Client: The target is an OmpA-like domain-containing protein from Romboutsia, possibly just one domain of it. The site mixes greasy side chains with charged ones. How can a minibinder cover the grease without cutting those charges off from water and leaving them unpaired?

Target sequence: MGKIINQSIASDSYIRIEGHTDSVPMKGYFYKSNWDLSVMRASNVAQILINQAGIKGDKVSATGYGEFRPKADNSTDKGKSLNRRVDILIMNSKFNEVENNKK

Starting binder: EEISYKKKNGKYGDYGGAEYEIYLKDDKLSITANFYKKGDKLIVYAEAFTNDYDENNPYVIADYFKIVLDVYDENDDPEEIAKEVYELFKEML

Computed backbone of the complex, before any changes:
């Protein structure tokens, strides 16, 4: 699955998955906030990448931002749709070098 | 499963100068994949929109996905890369 994608990612790259919601409040028995929903979205995508695209689990992290990192205007239906998103970020070895040197 | 192909401005170095744009669509997902040449690499910027969001199902992953890939072999077929990206995003539904 995804042979070309795995070649692009698998060497020394890391994958960060960022989940987001629109501003509509999420309330329910198992999910009390858009924070919970955003983390669950990121987790679901991470599991798919590991189980179905063959990406190693130690290369993946999942993060939720709730509704607080919008990319579009939450006052419109189209903007809310764009904010209900998952961003998949590929971080190469240059990024790791920068993180190690920050200390 | 409809594939349409649009060649954009093919010049490297120009702003907005994607080498190729490939559009893939079925009843659940619409994907645009833009291919840029950077040195010996092709960089793929892919965005996907779901056509079937259900606000009553909180486990629907997202309306929008984005991925950026480095692809090192200039001989790789952009259409085949776009199909791989499409299948990956389809599995996320």
């Amino acid at each position: 699955m995804g042979k070309i994608i795995n070649q692009s990612i698998a060497s020394d790259s890391y994958i960060r998955i960022e989940g987001h919601t629109d501003s509509v409040p999420m309330k329910g028995y198992f999910y009390k906030s858009n924070w919970d929903l955003s983390v669950m979205r990121a987790s679901n995508v991470a599991q798919i990448l590991i189980n179905q695209a063959g990406i190693k689990g130690d290369k993946v992290s999942a993060t939720g931002y709730g509704e607080f990192r919008p990319k579009a205007d939450n006052s419109t239906d189209k903007g809310k749709s764009l904010n209900r998103r998952v961003d998949i970020l590929i971080m190469n070895s240059k990024f790791n070098e920068v993180e190690n040197n920050k200390k | 499963e409809e594939i349409s192909y649009k060649k954009k401005n093919g010049k490297y170095g120009d702003y907005g100068g994607a080498e190729y744009e490939i559009y893939l669509k079925d009843d659940k997902l619409s994907i645009t994949a833009n291919f840029y040449k950077k040195g010996d690499k092709l960089i793929v910027y892919a965005e996907a929109f779901t056509n079937d969001y259900d606000e009553n199902n909180p486990y629907v992953i997202a309306d929008y996905f984005k991925i950026v890939l480095d692809v090192y072999d200039e001989n790789d077929d952009p259409e085949e890369i776009a199909k791989e990206v499409y299948e990956l995003f389809k599995e996320m539904l």

Consultant: That depends on where each side chain lands. Every structure and binding outcome here is a computed estimate, and none has been measured. The starting binder, our first working design, has no reliably modelled position on the target.

Client: The first trial gives the binder Tyr53→Pro + Tyr64→Arg + Leu88→Lys. What happens?

Consultant: Predicted affinity is lower, so the starting design stays. The replacements fall in a loop, the fifth strand and the helix, respectively. Neither version docks convincingly, so contacts cannot explain the difference.

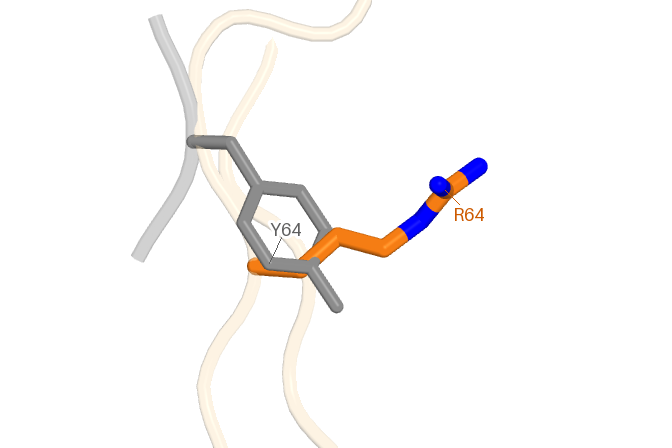
Tyr64→Arg, with the old side chain gray and the new one orange; target residues, blue in these close-ups, are too distant to appear. Dashes in these pictures mark polar contacts in a single prediction; the discussion ignores those that don't recur across predictions.

Client: What about Ile67→Met alone, in that same strand?

Consultant: It is a better predicted binder and becomes the working design. A credible complex now emerges, with Met67 against the target's strand residues Ile88 and Ile90. Methionine's flexible, unbranched chain probably fits these bulky neighbors more easily than isoleucine does.

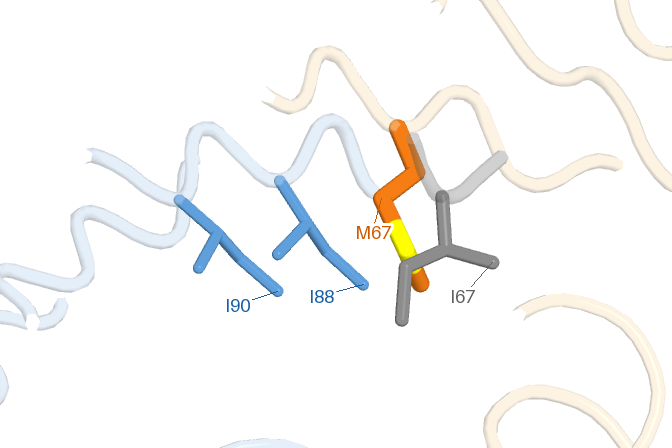
Ile67→Met beside target Ile88 and Ile90.

Client: Then Tyr53→Phe + Val60→Ala + Met92→Val?

Consultant: This is predicted to bind more weakly, and its placement becomes uncertain. In the working design, the two loop residues only graze the target, whereas Met92, on the helix, meets target Val45, Leu49 and Ile88. Valine may be too short for that patch, though its effect is not isolated.

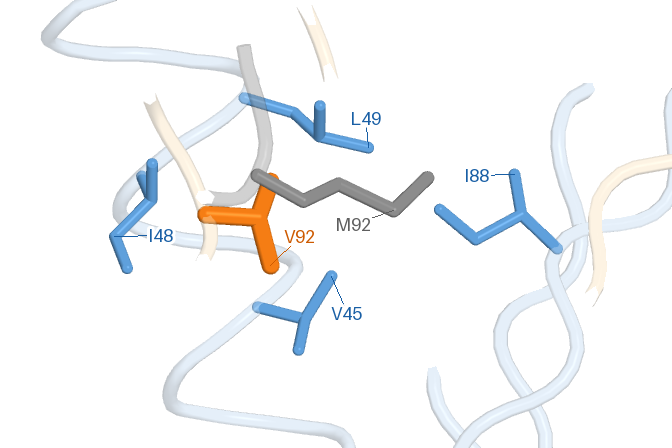
Met92→Val near target Val45, Ile48, Leu49 and Ile88.

Client: How does Tyr59→Glu + Asp63→Asn + Met67→Ile + Leu88→Ala fare?

Consultant: It is a much poorer predicted binder, with no dependable docking. Besides undoing Met67, it removes the charge that pairs binder Asp63 with target Arg84 and trims binder Leu88, which rests on target Ile5 and Leu49. Any of these could contribute.

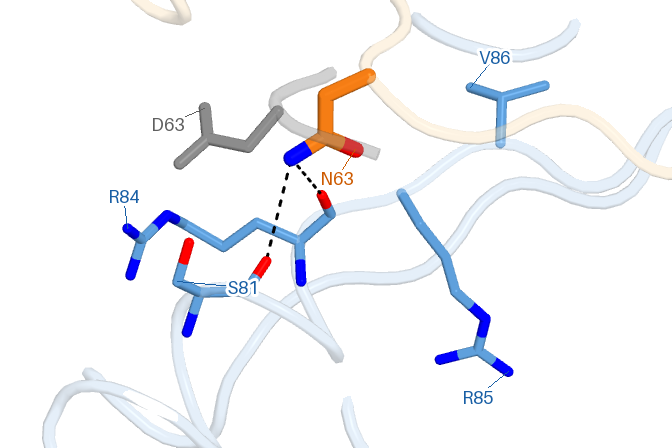
Asp63→Asn near target Ser81, Arg84, Arg85 and Val86.

Client: And Tyr59→Lys + Asp63→Lys + Tyr64→Ala + Met67→Ile?

Consultant: Predicted affinity falls sharply, and no clear complex forms. Binder Tyr64 normally hydrogen-bonds to target Lys71 and lies against target Leu82 and Arg85, which alanine could hardly do. Lys63 would bring positive charge toward target Arg84, and Met67 is again missing.

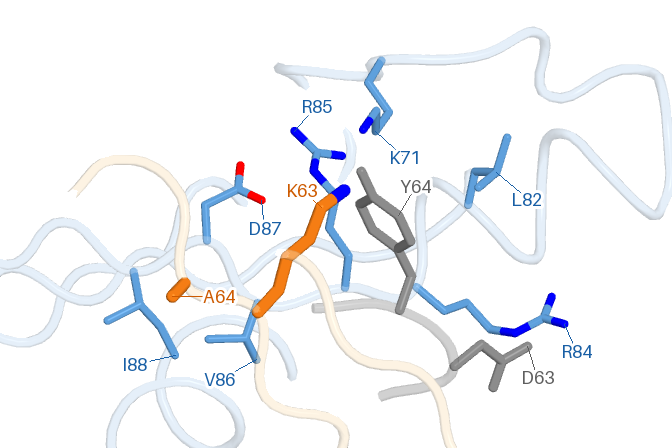
Tyr64→Ala + Asp63→Lys near target Lys71, Leu82, Arg84 and Arg85.

Client: What comes of Asp63→Pro + Lys66→Glu + Met92→Phe?

Consultant: This is predicted to bind more tightly, and all three replacements enter the working design. Glu66 keeps the lysine's backbone hydrogen bonds to target Val86 and Ile88 and adds a salt bridge to target Lys71, despite sitting near the like-charged target Asp87. Phe92 extends the helix's hydrophobic contact to target Ile48. Pro63 gives up the aspartate's polar bonds to target Ser81 and Arg84 but still leans on that arginine, while binder Ile61 gains contact with target Arg41 and Val45. The credit belongs to the set.

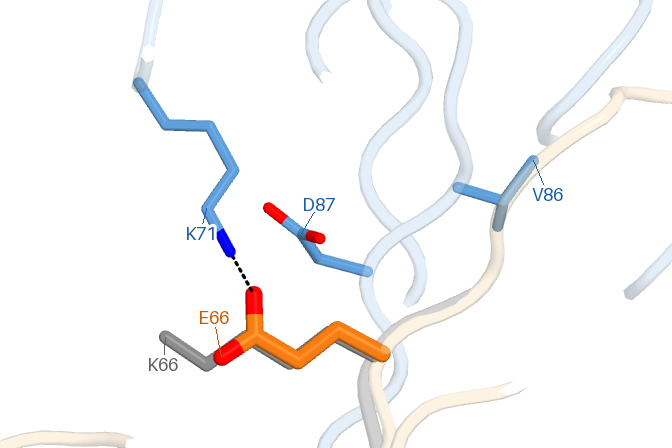
Lys66→Glu beside target Lys71, Val86 and Asp87.

Client: Suppose the binder takes Pro63→Lys + Tyr64→Arg.

Consultant: It is predicted to bind far more weakly, without a trustworthy position. The old residues lie against target Lys71, Arg84 and Arg85, so two new positive charges plausibly meet repulsion. The tyrosine's ring also disappears from beside target Leu82.

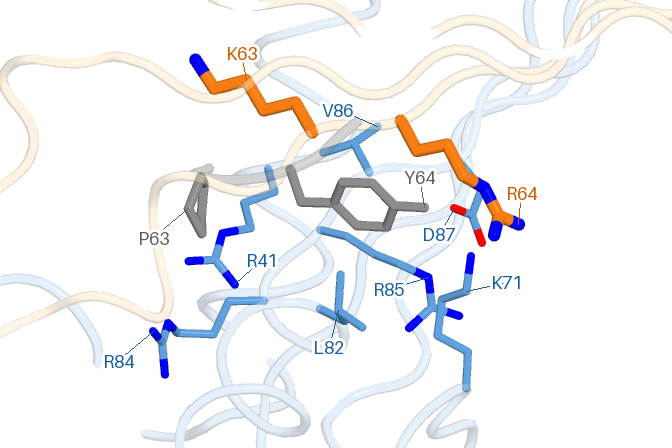
Tyr64→Arg + Pro63→Lys near target Lys71, Leu82, Arg84 and Arg85.

Client: How about Pro58→Lys + Ala62→Ser + Glu84→Leu?

Consultant: Predicted affinity is much lower, and the docking is unresolved. In the working design's loop, Pro58 touches target Phe30, and Ala62 fits against target Arg41 and Arg85. On its helix, Glu84 hydrogen-bonds to the backbone of target Lys3 and Ile4. A carboxylate suits the exposed amides at the start of a helix, and leucine offers them no partner, which may be part of the cost.

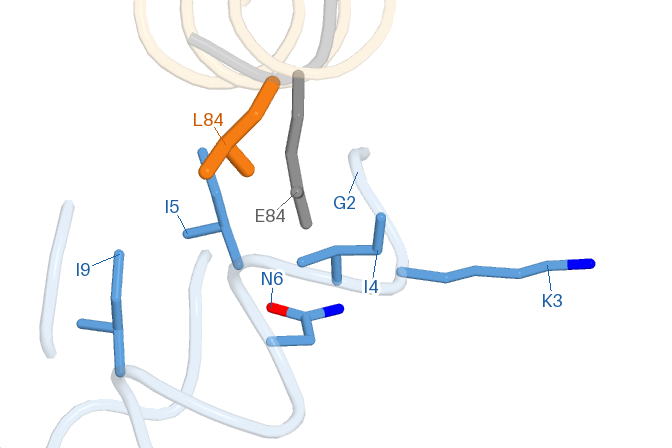
Glu84→Leu near target Gly2, Lys3, Ile4 and Ile5.

Client: What does Pro63→Asp + Val85→Ile + Phe92→Met do?

Consultant: It makes a far poorer predicted binder, although the complex remains well defined. Asp63 recovers its salt bridge to target Arg84, Met92 touches the same residues as phenylalanine, and binder position 85 still just brushes target Ile5. However, binder Ile61, Ala62 and Met67 lose contact with target Val45, Arg41 and Ile90, respectively. A restored salt bridge apparently need not outweigh looser packing elsewhere.

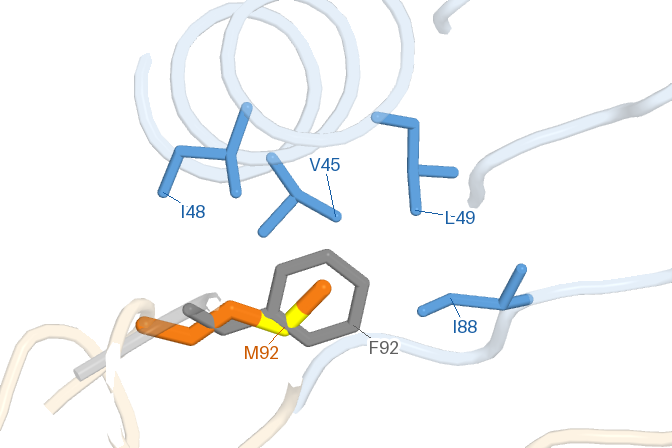
Phe92→Met beside target Val45, Ile48, Leu49 and Ile88.

Client: And the trial with Leu69→Phe + Asp70→Gly + Val71→Ala + Glu80→Ile?

Consultant: Predicted affinity drops steeply. Phe69 adds contact with target Ile5, but the loop after it loosens. Gly70 lacks the aspartate's backbone bond to target Ile90 and its contact with target Met91, while Ala71 leaves the valine's site on target Ile9, Ile90 and Met91. Binder position 80 hardly reaches the target either way, so the loop losses look the likelier cause.

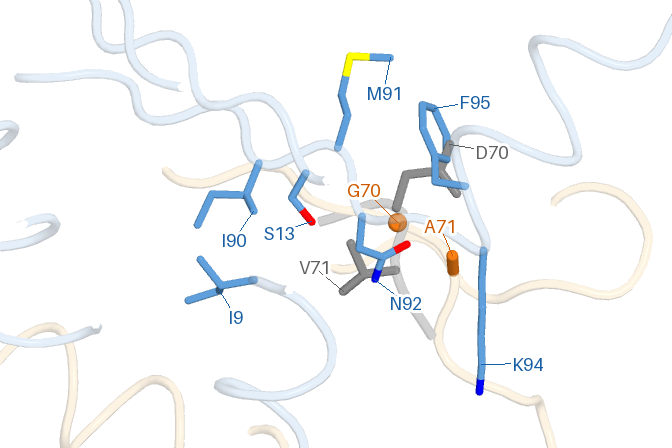
Val71→Ala + Asp70→Gly near target Ile9, Ile90, Met91 and Asn92.

Client: What of Leu69→Ile + Glu80→Lys + Glu91→Pro?

Consultant: Binding is predicted to be much weaker, with no settled arrangement. Binder Leu69 rests on target Ile90, while both glutamates are peripheral, so the contacts explain little. Proline, which lacks a backbone amide hydrogen, may disturb the binder's helix right beside Phe92.

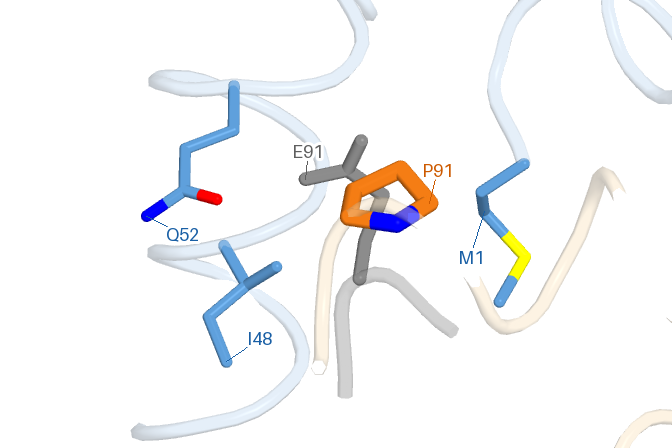
Glu91→Pro near target Met1, Ile48 and Gln52.

Client: What about Met67→Lys by itself?

Consultant: That alone gives a much poorer predicted binder, which no longer docks reliably. Lysine is long and flexible too, but would carry a charge toward target Ile88 and Ile90. Together with the isoleucine result, this suggests the position needs a chain that is both adaptable and nonpolar.

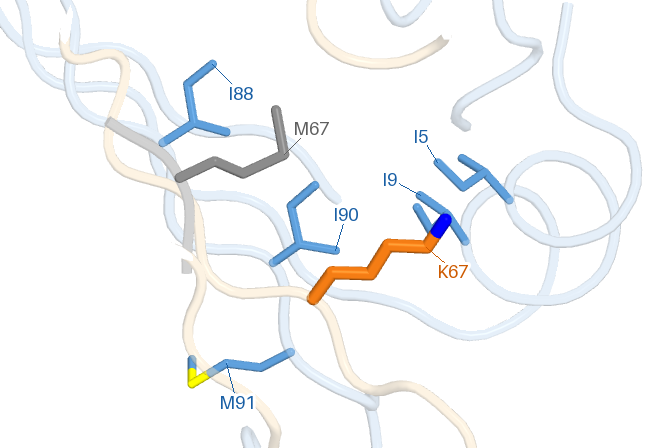
Met67→Lys near target Ile5, Ile9, Ile88 and Ile90.

Client: How does Pro63→Gly + Glu84→Asp turn out?

Consultant: Predicted affinity is far lower, and the placement is doubtful. Aspartate keeps the charge but may be too short to reach the backbone of target Lys3 and Ile4. Glycine removes the ring that touches target Arg84 and probably slackens the binder's loop. The two effects cannot be separated.

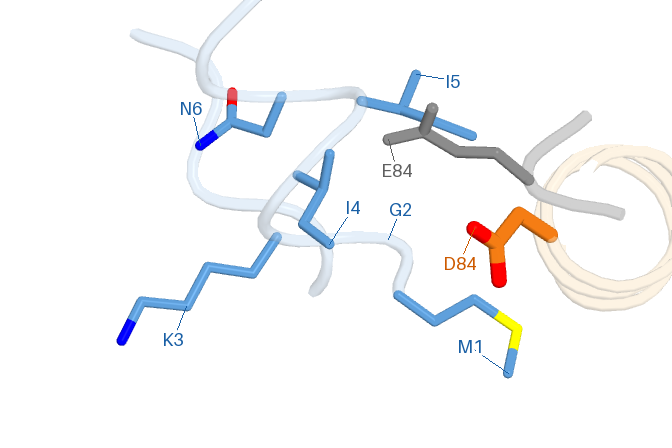
Glu84→Asp near target Gly2, Lys3, Ile4 and Ile5.

Client: And Asp26→Asn + Glu66→Ile + Leu88→Ala + Phe92→Met?

Consultant: This is predicted to bind much more weakly and finds no convincing position. Binder Asp26 has no lasting target contact, but Ile66 cannot replace the salt bridge to target Lys71. The two helix replacements also reduce the nonpolar bulk facing target Leu49 and its neighbors.

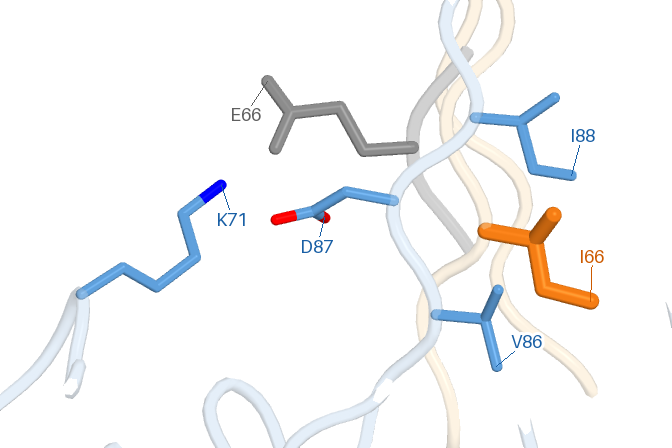
Glu66→Ile near target Lys71, Val86, Asp87 and Ile88.

Client: What happens with Met67→Val + Tyr72→Trp + Phe92→Glu?

Consultant: The result is a far poorer predicted binder with an indeterminate fit. Glu92 would put a charge against the greasy target residues Val45, Ile48, Leu49 and Ile88. Val67 is short and branched, and Trp72 enlarges a ring already touching target Ile4. Each is a plausible liability.

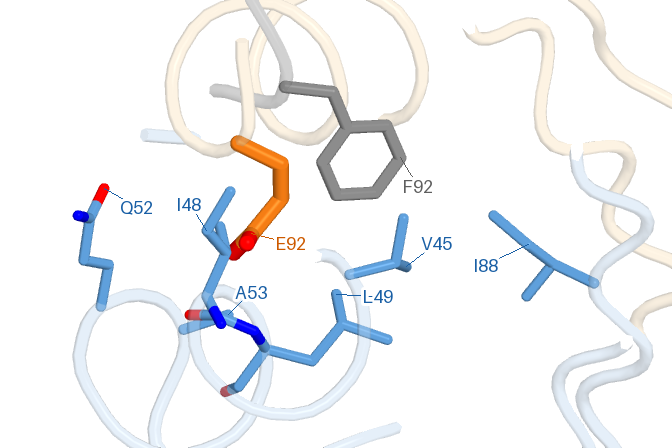
Phe92→Glu near target Val45, Ile48, Leu49 and Ile88.

Client: How about Asp52→Asn + Glu91→Leu?

Consultant: Predicted affinity is higher, and both replacements join the working design. Leu91 settles against target Ile48 and Gln52, which the glutamate only skims, extending the helix's nonpolar face. Binder position 52 makes no persistent target contact in either form, so leucine is the likelier contributor, though it is not tested alone.

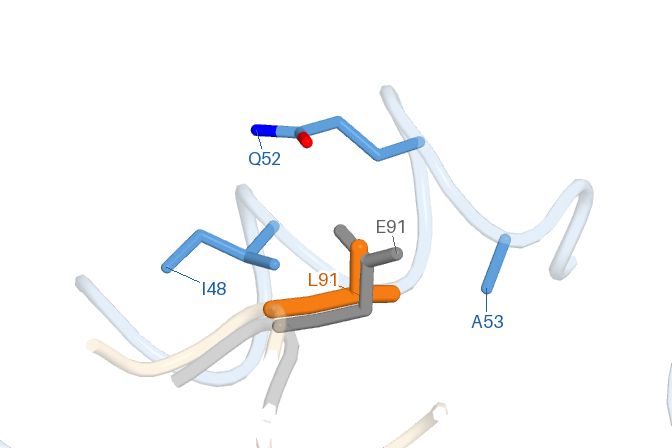
Glu91→Leu beside target Ile48, Gln52 and Ala53.

Client: And Val60→Ala + Val68→Lys + Leu69→Ala + Tyr72→Phe?

Consultant: This is a better predicted binder, so all four carry into the working design. Phe72 nestles among target Ile4, Ile5 and Ser8, where the tyrosine in the preceding design meets only Ile5. Lys68 loses contact with target Leu89 but preserves the backbone bonds to target Ile88 and Ile90. Ala69 largely withdraws from target Ile90, and Ala60, like the valine, has no steady partner. The ring's broader fit may offset the losses.

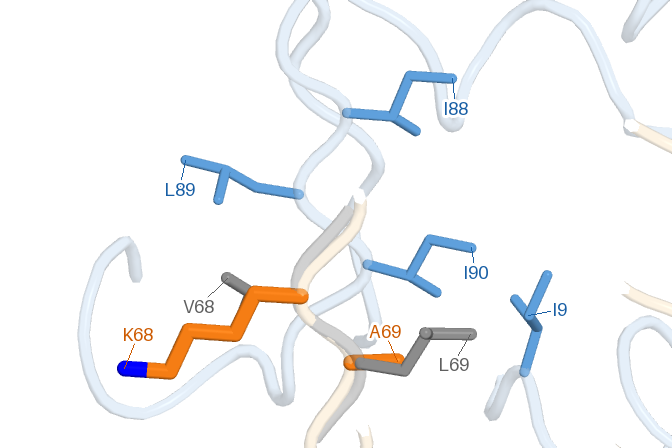
Val68→Lys + Leu69→Ala beside target Ile9, Ile88, Leu89 and Ile90.

Client: What about Phe65→Met + Phe72→Tyr + Ile81→Leu + Phe92→Tyr?

Consultant: Predicted binding is far weaker. Tyr92 keeps target Val45 and Ile48 but loses Leu49 and Ile88, perhaps because its hydroxyl resists burial. Tyr72 gains a hydrogen bond to the backbone of target Ile4 yet leaves Ile5 and Ser8. Met65 scarcely reaches target Val86, which the phenylalanine covers, while Leu81 retains contact with target Ile4. Again, a new polar bond seems not to repay lost packing.

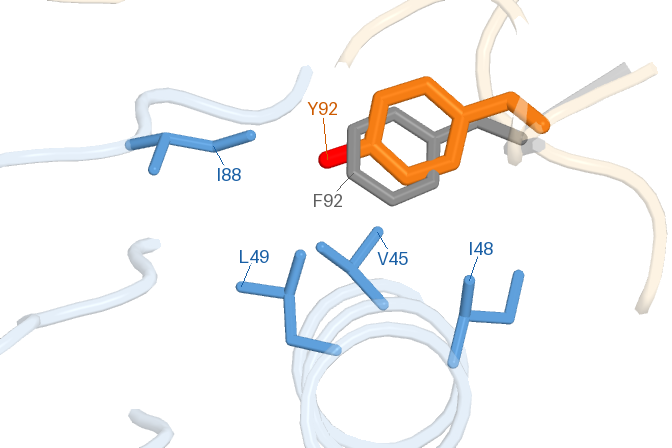
Phe92→Tyr near target Val45, Ile48, Leu49 and Ile88.

Client: And Ile61→Ser + Tyr64→Leu + Glu66→Asp + Val85→Gly?

Consultant: Predicted affinity is much lower, with no reliable complex. Serine offers less surface than Ile61 to target Arg41, Asn44 and Val45. Both binder partners of target Lys71 also change: Leu64 has no hydroxyl, and Asp66 has less reach. Gly85 may additionally destabilize the binder's helix.

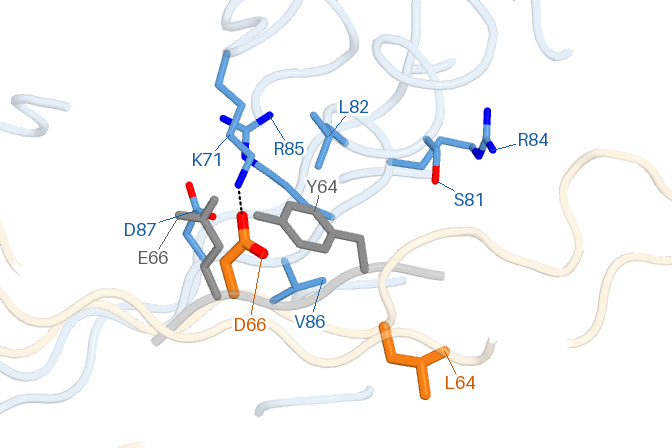
Glu66→Asp + Tyr64→Leu near target Lys71, Leu82, Arg85 and Asp87.

Client: Which design comes out best overall?

Consultant: The working design completed by Val60→Ala + Val68→Lys + Leu69→Ala + Tyr72→Phe. It also carries Ile67→Met, Asp63→Pro + Lys66→Glu + Met92→Phe, and Asp52→Asn + Glu91→Leu. It is a far better predicted binder than the start, with a confidently modelled interface.

Final binder: EEISYKKKNGKYGDYGGAEYEIYLKDDKLSITANFYKKGDKLIVYAEAFTNNYDENNPYAIAPYFEMKADVFDENDDPEEIAKEVYELFKLFL

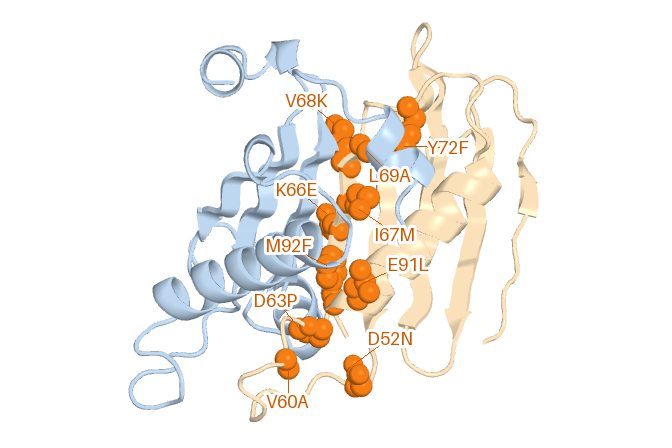
The whole final complex, with the target pale blue, the binder pale orange and side chains that differ from the start as orange spheres.

Client: So what does this target want from a binder?

Consultant: The predictions favor a strand that pairs its backbone with target Val86, Ile88 and Ile90, with nonpolar side chains packed alongside. The clearest preference is flexible, uncharged methionine at binder position 67. The others are inferred from combined replacements: binder Phe92 and Leu91 on the hydrophobic helix face around target Ile48, Phe65 on target Val86, and Val71 and Phe72 toward target Ile90 and Ile5, respectively.

At the polar edges, the predictions favor binder Tyr64 and Glu66 beside target Lys71, Ile61 and Pro63 against target Arg41 and Arg84, and the full reach of binder Glu84 to the backbone of the target's first helix. They argue against positive charge at binder positions 63 and 64, charge at 67, a small or polar side chain at 92, and trading broad packing for an extra hydrogen bond or salt bridge.